Scientist: How does a binder grip a surface that mixes oily patches, charged side chains and exposed backbone? That is the problem posed by this PIN domain-containing protein from Eubacteriales.

The target: MRVTVDTNVLISALGWNGAEAAVLEMVLDCSLDLCISTQILSEFYRVVQYPKLGFTDEEIDGFIGRLLPKAILLTPSKKINAVEADPDDDKIIECAVEGKSSYIITGDKHLLQLCEYEGIGILKASEFLQIISSNNKL

The starting nanobody: QVQLVESGGGLVQPGGSLRLSCVDSRSGVRLLLMNWYRQAPGKERELVAALFDDGVTYYADSVKGRFTISRDNAKNTVYLQMRDLKPEDTAVYYCNLLSEEDSEGGPWGQGTQVTVSS

A model of the two together, with the target as the first chain:
Amino acid sequence: MRVTVDTNVLISALGWNGAEAAVLEMVLDCSLDLCISTQILSEFYRVVQYPKLGFTDEEIDGFIGRLLPKAILLTPSKKINAVEADPDDDKIIECAVEGKSSYIITGDKHLLQLCEYEGIGILKASEFLQIISSNNKL
Amino acid sequence: QVQLVESGGGLVQPGGSLRLSCVDSRSGVRLLLMNWYRQAPGKERELVAALFDDGVTYYADSVKGRFTISRDNAKNTVYLQMRDLKPEDTAVYYCNLLSEEDSEGGPWGQGTQVTVSS
């Protein structure tokens, strides 16, 4: 099963032991496939270095060094205009469409309001984990 | 794999320097993410350095300050400049280059051996 996550899900997975971390642990143990664009990844790497977030270089580099080798890296070419309120959210949808993801995992209200895009479910990390638990397995 | 050739490996003394090259034969292809990995005997392949097309760089903690990733777009070549080499750097080094024309991930080279020994 393929999923796409936004930058804030990645940040939450690095910094907190919650649903976002549980999703990313499934990627790291190869039970879930992560589709991510080079654009999303470079944004994540820049943002996590902001001093106000308080992450050490060791935490950031360890996370990148574990994640990048496991990810399905994409270069989406198709432009999508699905979110008028926040066009930057369209880049998450572009990645998910190119990667043929089954789900977009996000906390962003504008994405969540779509509920789905072209058969791709849009939900929170906690909701994704509930669906996977109900289906017994991936 | 046919399209990537690593070179520049060899035997070097501790504290020495090497410059690895990775040539992509697809002239005129725009590279979006350029990676160097290494694999020591009996260990998993590890990410050493990455360069994004917007200039952002990543380095593994074990090589920060000693290794530099760079590119020459005119030659379609990616470099890994290695300085102050240590025995722990002994490994086969692989490049992985993602271009705008690749669908999922990019091709891998065959690797070049780096051996740091007195």

Colleague: Every structure and binding effect here is computed, with nothing measured. Numbering runs sequentially along each chain, and the best design so far is the reference.

Scientist: Are Val56Ile in the binder's CDR2 and Glu100Asp in CDR3 tolerated without loss of affinity?

Colleague: No, predicted affinity falls sharply. Val56 rests on target Tyr45 and Arg46, and Glu100 only grazes target Thr75. The variant has no reliable pose to explain the loss.

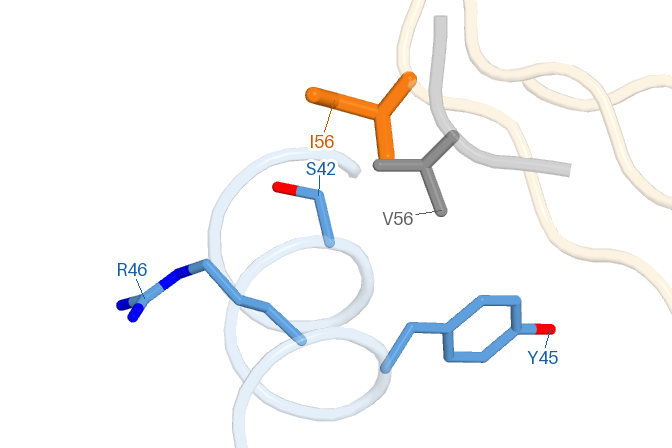
Val56Ile near target Ser42, Tyr45 and Arg46, with the old side chain gray, the new orange and the target blue. Throughout, dashed lines are the polar contacts of just the one model drawn; the text counts only contacts that most of the models share.

Scientist: Should I expect Val56Ile with Ser103Gly in CDR3 to change binding?

Colleague: Yes, for the better in the prediction, making this the reference. Ile56 keeps valine's contacts. Ser103 hardly reached the target, whereas Gly103 forms backbone hydrogen bonds with target Thr75. Glycine's flexibility may help, though neither replacement is isolated.

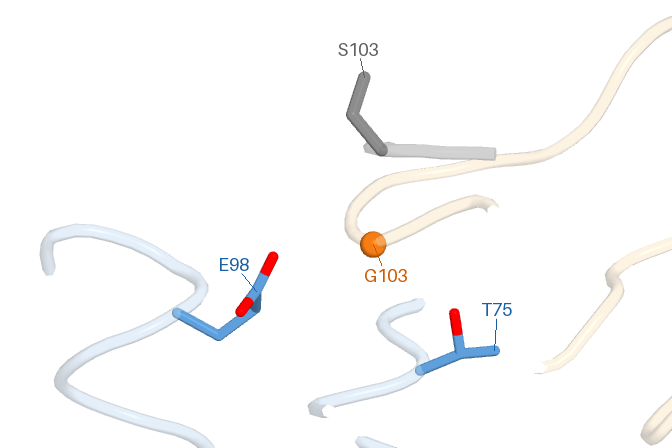
Ser103Gly near target Thr75 and Glu98.

Scientist: Does Gly103Ser with Glu104Ile in CDR3 make a weaker or stronger partner?

Colleague: Weaker, as modelled, so the reference stays. Ser103 keeps a backbone bond to target Thr75 and adds a hydrogen bond to target Glu98. But Ile104 loses glutamate's salt bridge to target Arg2 and its contact with Ile72, which may outweigh that.

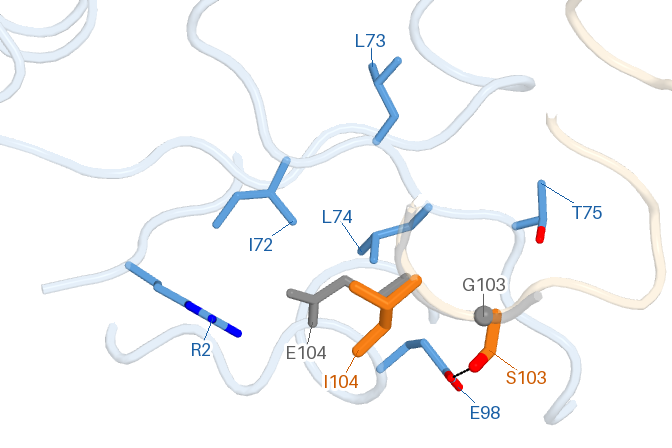
Glu104Ile and Gly103Ser near target Arg2, Ile72, Leu74, Thr75 and Glu98.

Scientist: Would Leu98Thr with Gly103Asp, both in CDR3, outcompete the reference?

Colleague: No, it is predicted to lose badly, and no dependable pose emerges. Threonine might cover target Leu73 and Thr75 less well than leucine, and aspartate might repel target Glu98.

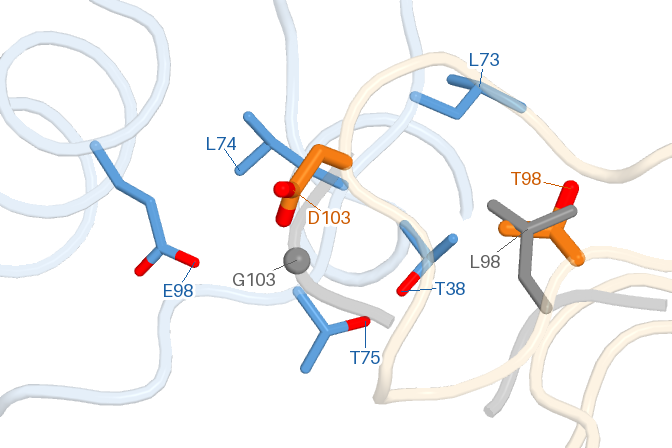
Gly103Asp and Leu98Thr near target Leu73, Thr75 and Glu98.

Scientist: Are Ile56Lys and Gly103Ala tolerated?

Colleague: No, computed affinity drops steeply, with the pose uncertain. Lysine would bring positive charge beside target Arg46, where isoleucine packs, while alanine could restrict the backbone that meets target Thr75.

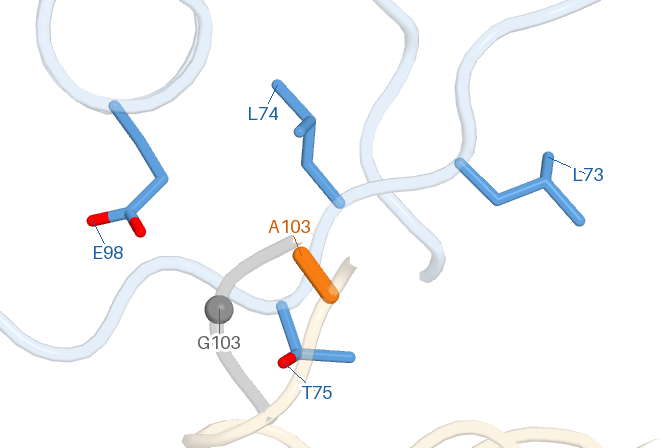
Gly103Ala, laid onto the reference pose, near target Leu73, Leu74, Thr75 and Glu98.

Scientist: Do Asn35Arg in CDR1 and Glu104Thr leave binding intact?

Colleague: They change it, much for the worse in the model. Arg35, like asparagine, only brushes the target. Thr104 still touches target Leu74 but gives up Arg2 and Ile72, again suggesting that glutamate's charge and reach matter.

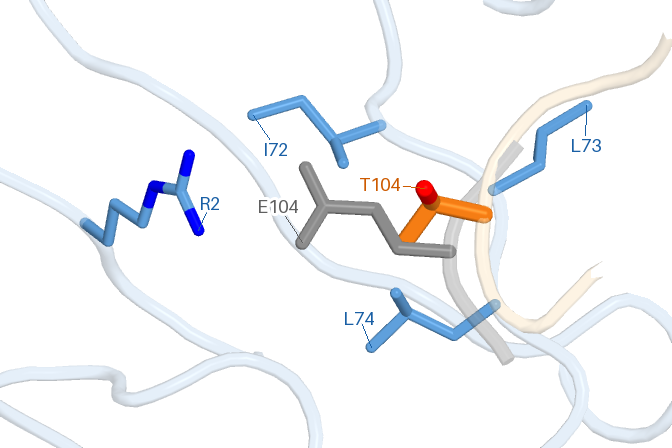
Glu104Thr near target Arg2, Ile72, Leu73 and Leu74.

Scientist: Is Leu32Gln in CDR1 with Tyr58Val in CDR2 weaker or stronger?

Colleague: Far weaker, by prediction. Gln32 trades packing on target Thr38 for a hydrogen bond. Val58 still touches target Tyr45, Asp61 and Ile64, but lacks the hydroxyl that bonded to Asp61's backbone. Binder Gly103 also loses its bonds to target Thr75.

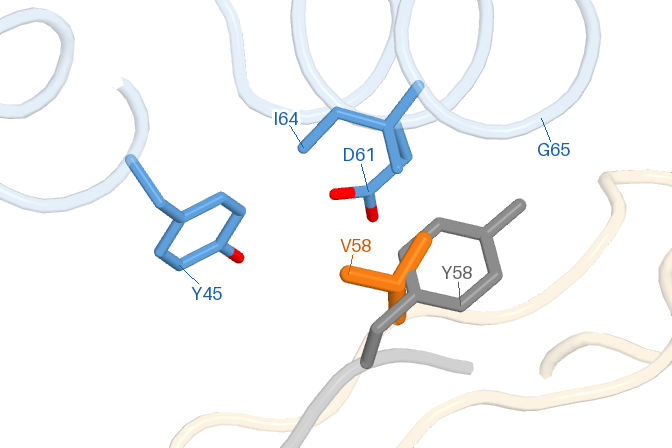
Tyr58Val near target Tyr45, Asp61, Ile64 and Gly65.

Scientist: Would Leu32Phe with Thr57Val in CDR2 outcompete the reference?

Colleague: No, it is expected to trail far behind. Leu32 lies against target Thr38 and Thr75, and Thr57 skims target Tyr45. Without a trustworthy new pose, the cause stays open.

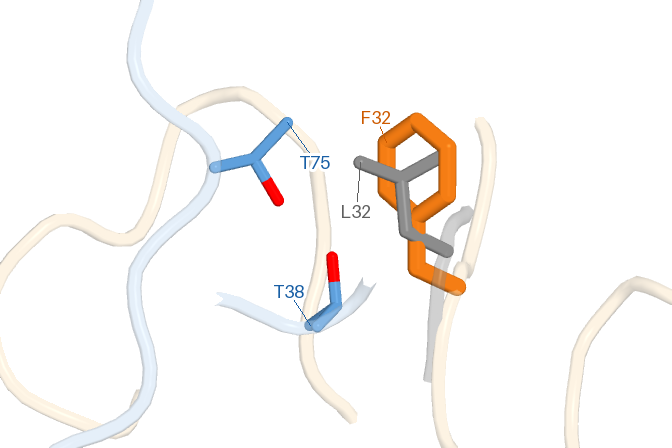
Leu32Phe near target Thr38 and Thr75.

Scientist: Can the binder take Asn35Trp and Ser99Thr in CDR3 without losing affinity?

Colleague: No, the predicted loss is large and the pose unresolved. Tryptophan may be too bulky where asparagine just reaches target Leu73. Branched threonine might also disturb the backbone bond from binder Ser99 to target Thr75.

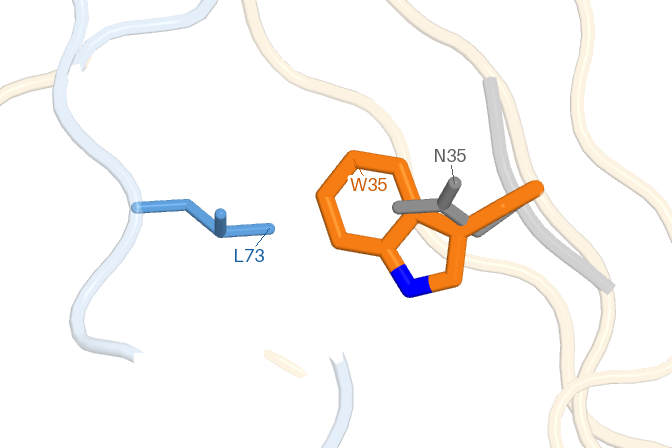
Asn35Trp, laid onto the reference pose, near target Leu73.

Scientist: Should I expect Leu32Tyr and Glu100Ser to change binding?

Colleague: Yes, predicted binding improves, and this becomes the reference. Tyr32 keeps target Thr38 and Thr75 and extends to Pro76, while Ser100 stays peripheral. Binder Phe52 and Tyr58 gain packing on target Tyr45 and Gly65, respectively, perhaps offsetting the loss of Gly103's hydrogen bonds.

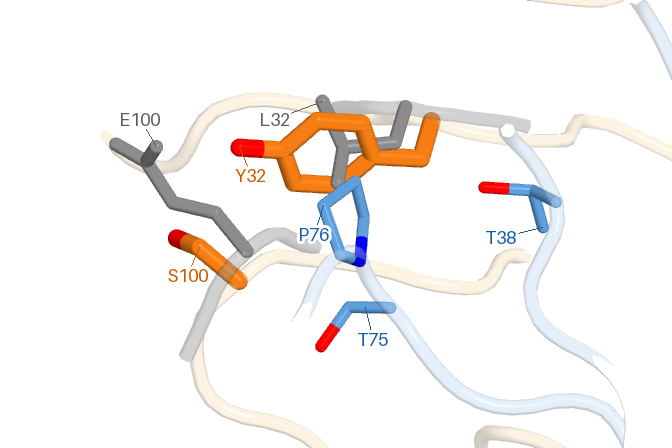
Leu32Tyr and Glu100Ser near target Thr38, Thr75 and Pro76.

Scientist: Does Leu33Lys in CDR1 with Gly105Met in CDR3 weaken or strengthen the pairing?

Colleague: It weakens it greatly in the model, leaving no credible pose. Lysine could bury a charge where leucine meets target Thr38. Methionine could hinder the backbone pairing of binder Gly105 with target Leu73.

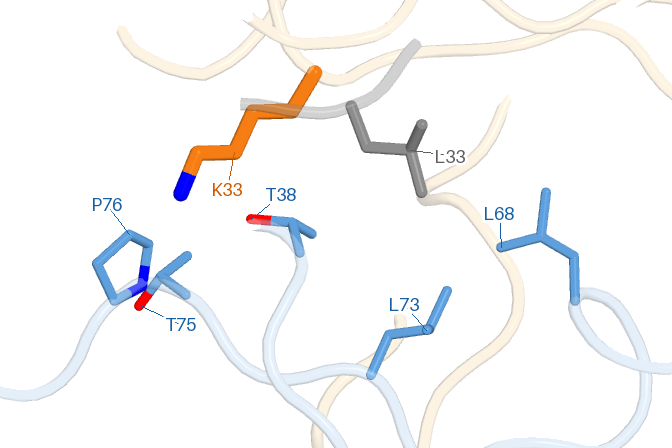
Leu33Lys, laid onto the reference pose, near target Thr38, Leu68 and Leu73.

Scientist: Would Leu98Ile with Glu101Ser in CDR3 beat the reference?

Colleague: No, it is predicted to lose. Ile98 keeps target Leu73 but exchanges Thr75 for Thr38, and binder Tyr32 slips off target Pro76. Neither residue at binder position 101 makes a lasting contact, so its role is unclear.

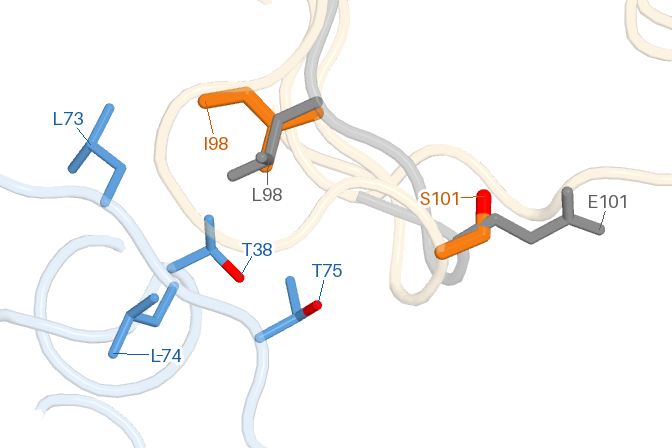
Leu98Ile and Glu101Ser near target Thr38, Leu73 and Thr75.

Scientist: Are Asp54Met in CDR2 and Ser100Thr tolerated?

Colleague: No, modelled affinity falls a long way, with no settled pose. Asp54 hydrogen-bonds to target Ser42 and forms a salt bridge with Arg46, which neutral methionine cannot replace. That seems the likelier cause, since binder Ser100 hardly touches the target.

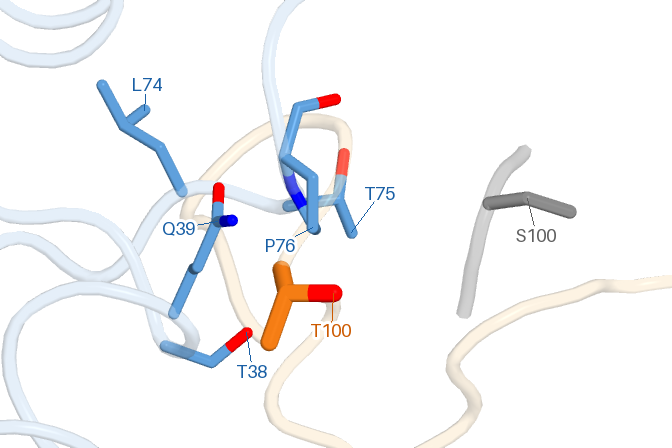
Ser100Thr, laid onto the reference pose, near target Thr38, Thr75 and Pro76.

Scientist: Do Tyr32Leu and Leu98Ile leave binding intact or change it?

Colleague: They change it for the better, computationally, giving a new reference. Both residues touch less: Leu32 keeps only target Thr75, and Ile98 only target Leu73. However, binder Gly103 regains its backbone bonds to Thr75, so the pair may let CDR3 seat better. Ile98's effect seems to depend on its company.

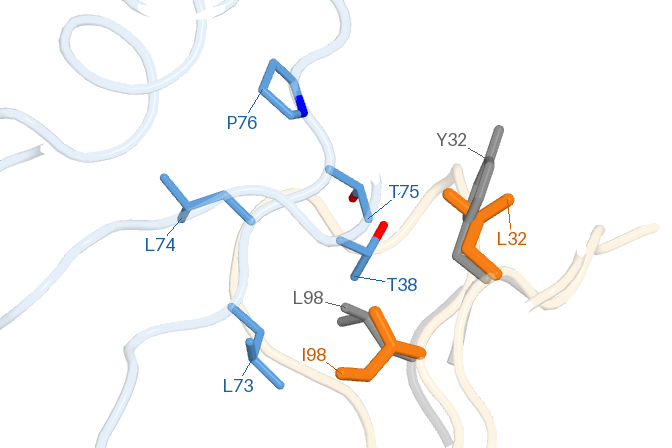
Leu98Ile and Tyr32Leu near target Thr38, Leu73, Thr75 and Pro76.

Scientist: Is Leu33Thr with Tyr58Met a weaker or stronger partner?

Colleague: Much weaker, the prediction says. Thr33 gives up leucine's packing on target Thr38 and Leu68, and Met58 loses target Gly65. The binder shifts, taking its Tyr37 off target Pro69 and its Ile56 off target Arg46. The original side chains may help anchor it.

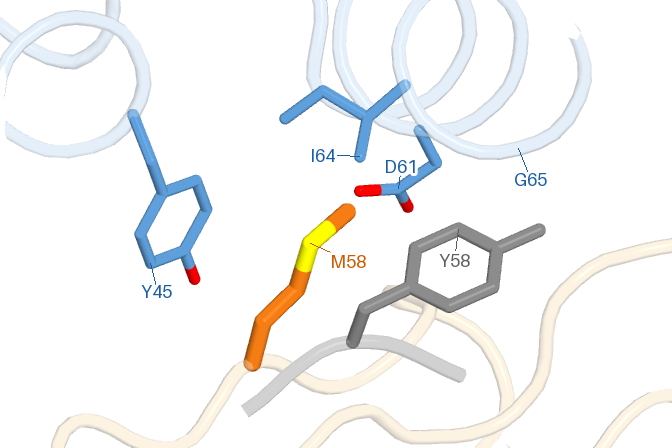
Tyr58Met near target Tyr45, Asp61, Ile64 and Gly65.

Scientist: Would Gly103Arg with Glu104Tyr outcompete the reference?

Colleague: No, it is expected to lose heavily. Arg103 adds a hydrogen bond to target Ser77, and Tyr104 adds one to target Glu98's backbone. Yet the salt bridge to target Arg2 disappears, as does binder Ser99's bond to target Thr75. The new contacts apparently cannot compensate.

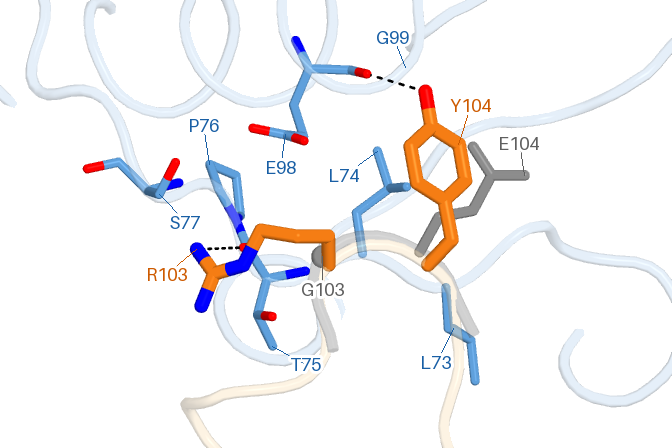
Glu104Tyr and Gly103Arg near target Leu74, Thr75, Ser77, Glu98 and Gly99.

Scientist: Which design comes out best overall?

Colleague: The one carrying Val56Ile, Leu98Ile, Glu100Ser and Ser103Gly, with Leu32 restored. It is predicted to bind far better than the start, through a confidently modelled interface.

Its sequence: QVQLVESGGGLVQPGGSLRLSCVDSRSGVRLLLMNWYRQAPGKERELVAALFDDGITYYADSVKGRFTISRDNAKNTVYLQMRDLKPEDTAVYYCNLISSEDGEGGPWGQGTQVTVSS

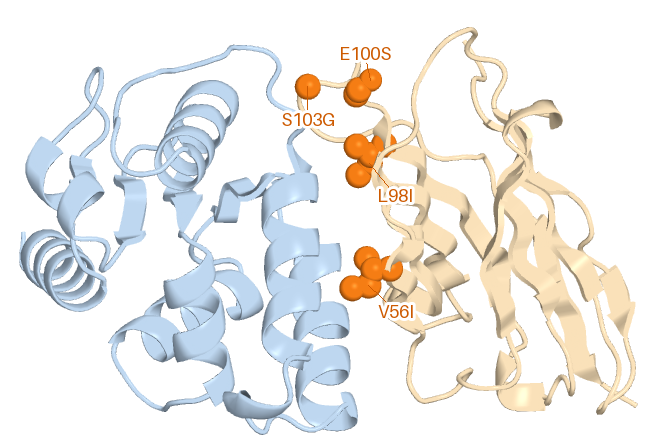
The whole final complex, with the target pale blue, the binder pale orange and side chains that differ from the start as orange spheres.

Scientist: So what does this target want from a binder?

Colleague: On the target's helices, the predictions favor hydrophobic and aromatic cover. Binder Phe52, Ile56 and Tyr58 surround target Tyr45, while binder Leu33, Tyr37 and Leu47 cover target Leu68 and Pro69. Along the target's strand and adjoining loop, they favor binder Ile98 on Leu73 and Leu32 on Thr75, with backbone hydrogen bonds from binder Ser99, Gly103 and Gly105.

They also favor matched charges: binder Asp54 with target Arg46, binder Glu104 with target Arg2, and binder Lys64 with target Asp61.

Replacements came in pairs, so individual blame is tentative. Still, the predictions argue against removing those acids, putting lysine at binder positions 33 or 56, adding bulk at 35, replacing Tyr58, or giving up the CDR3 glycines.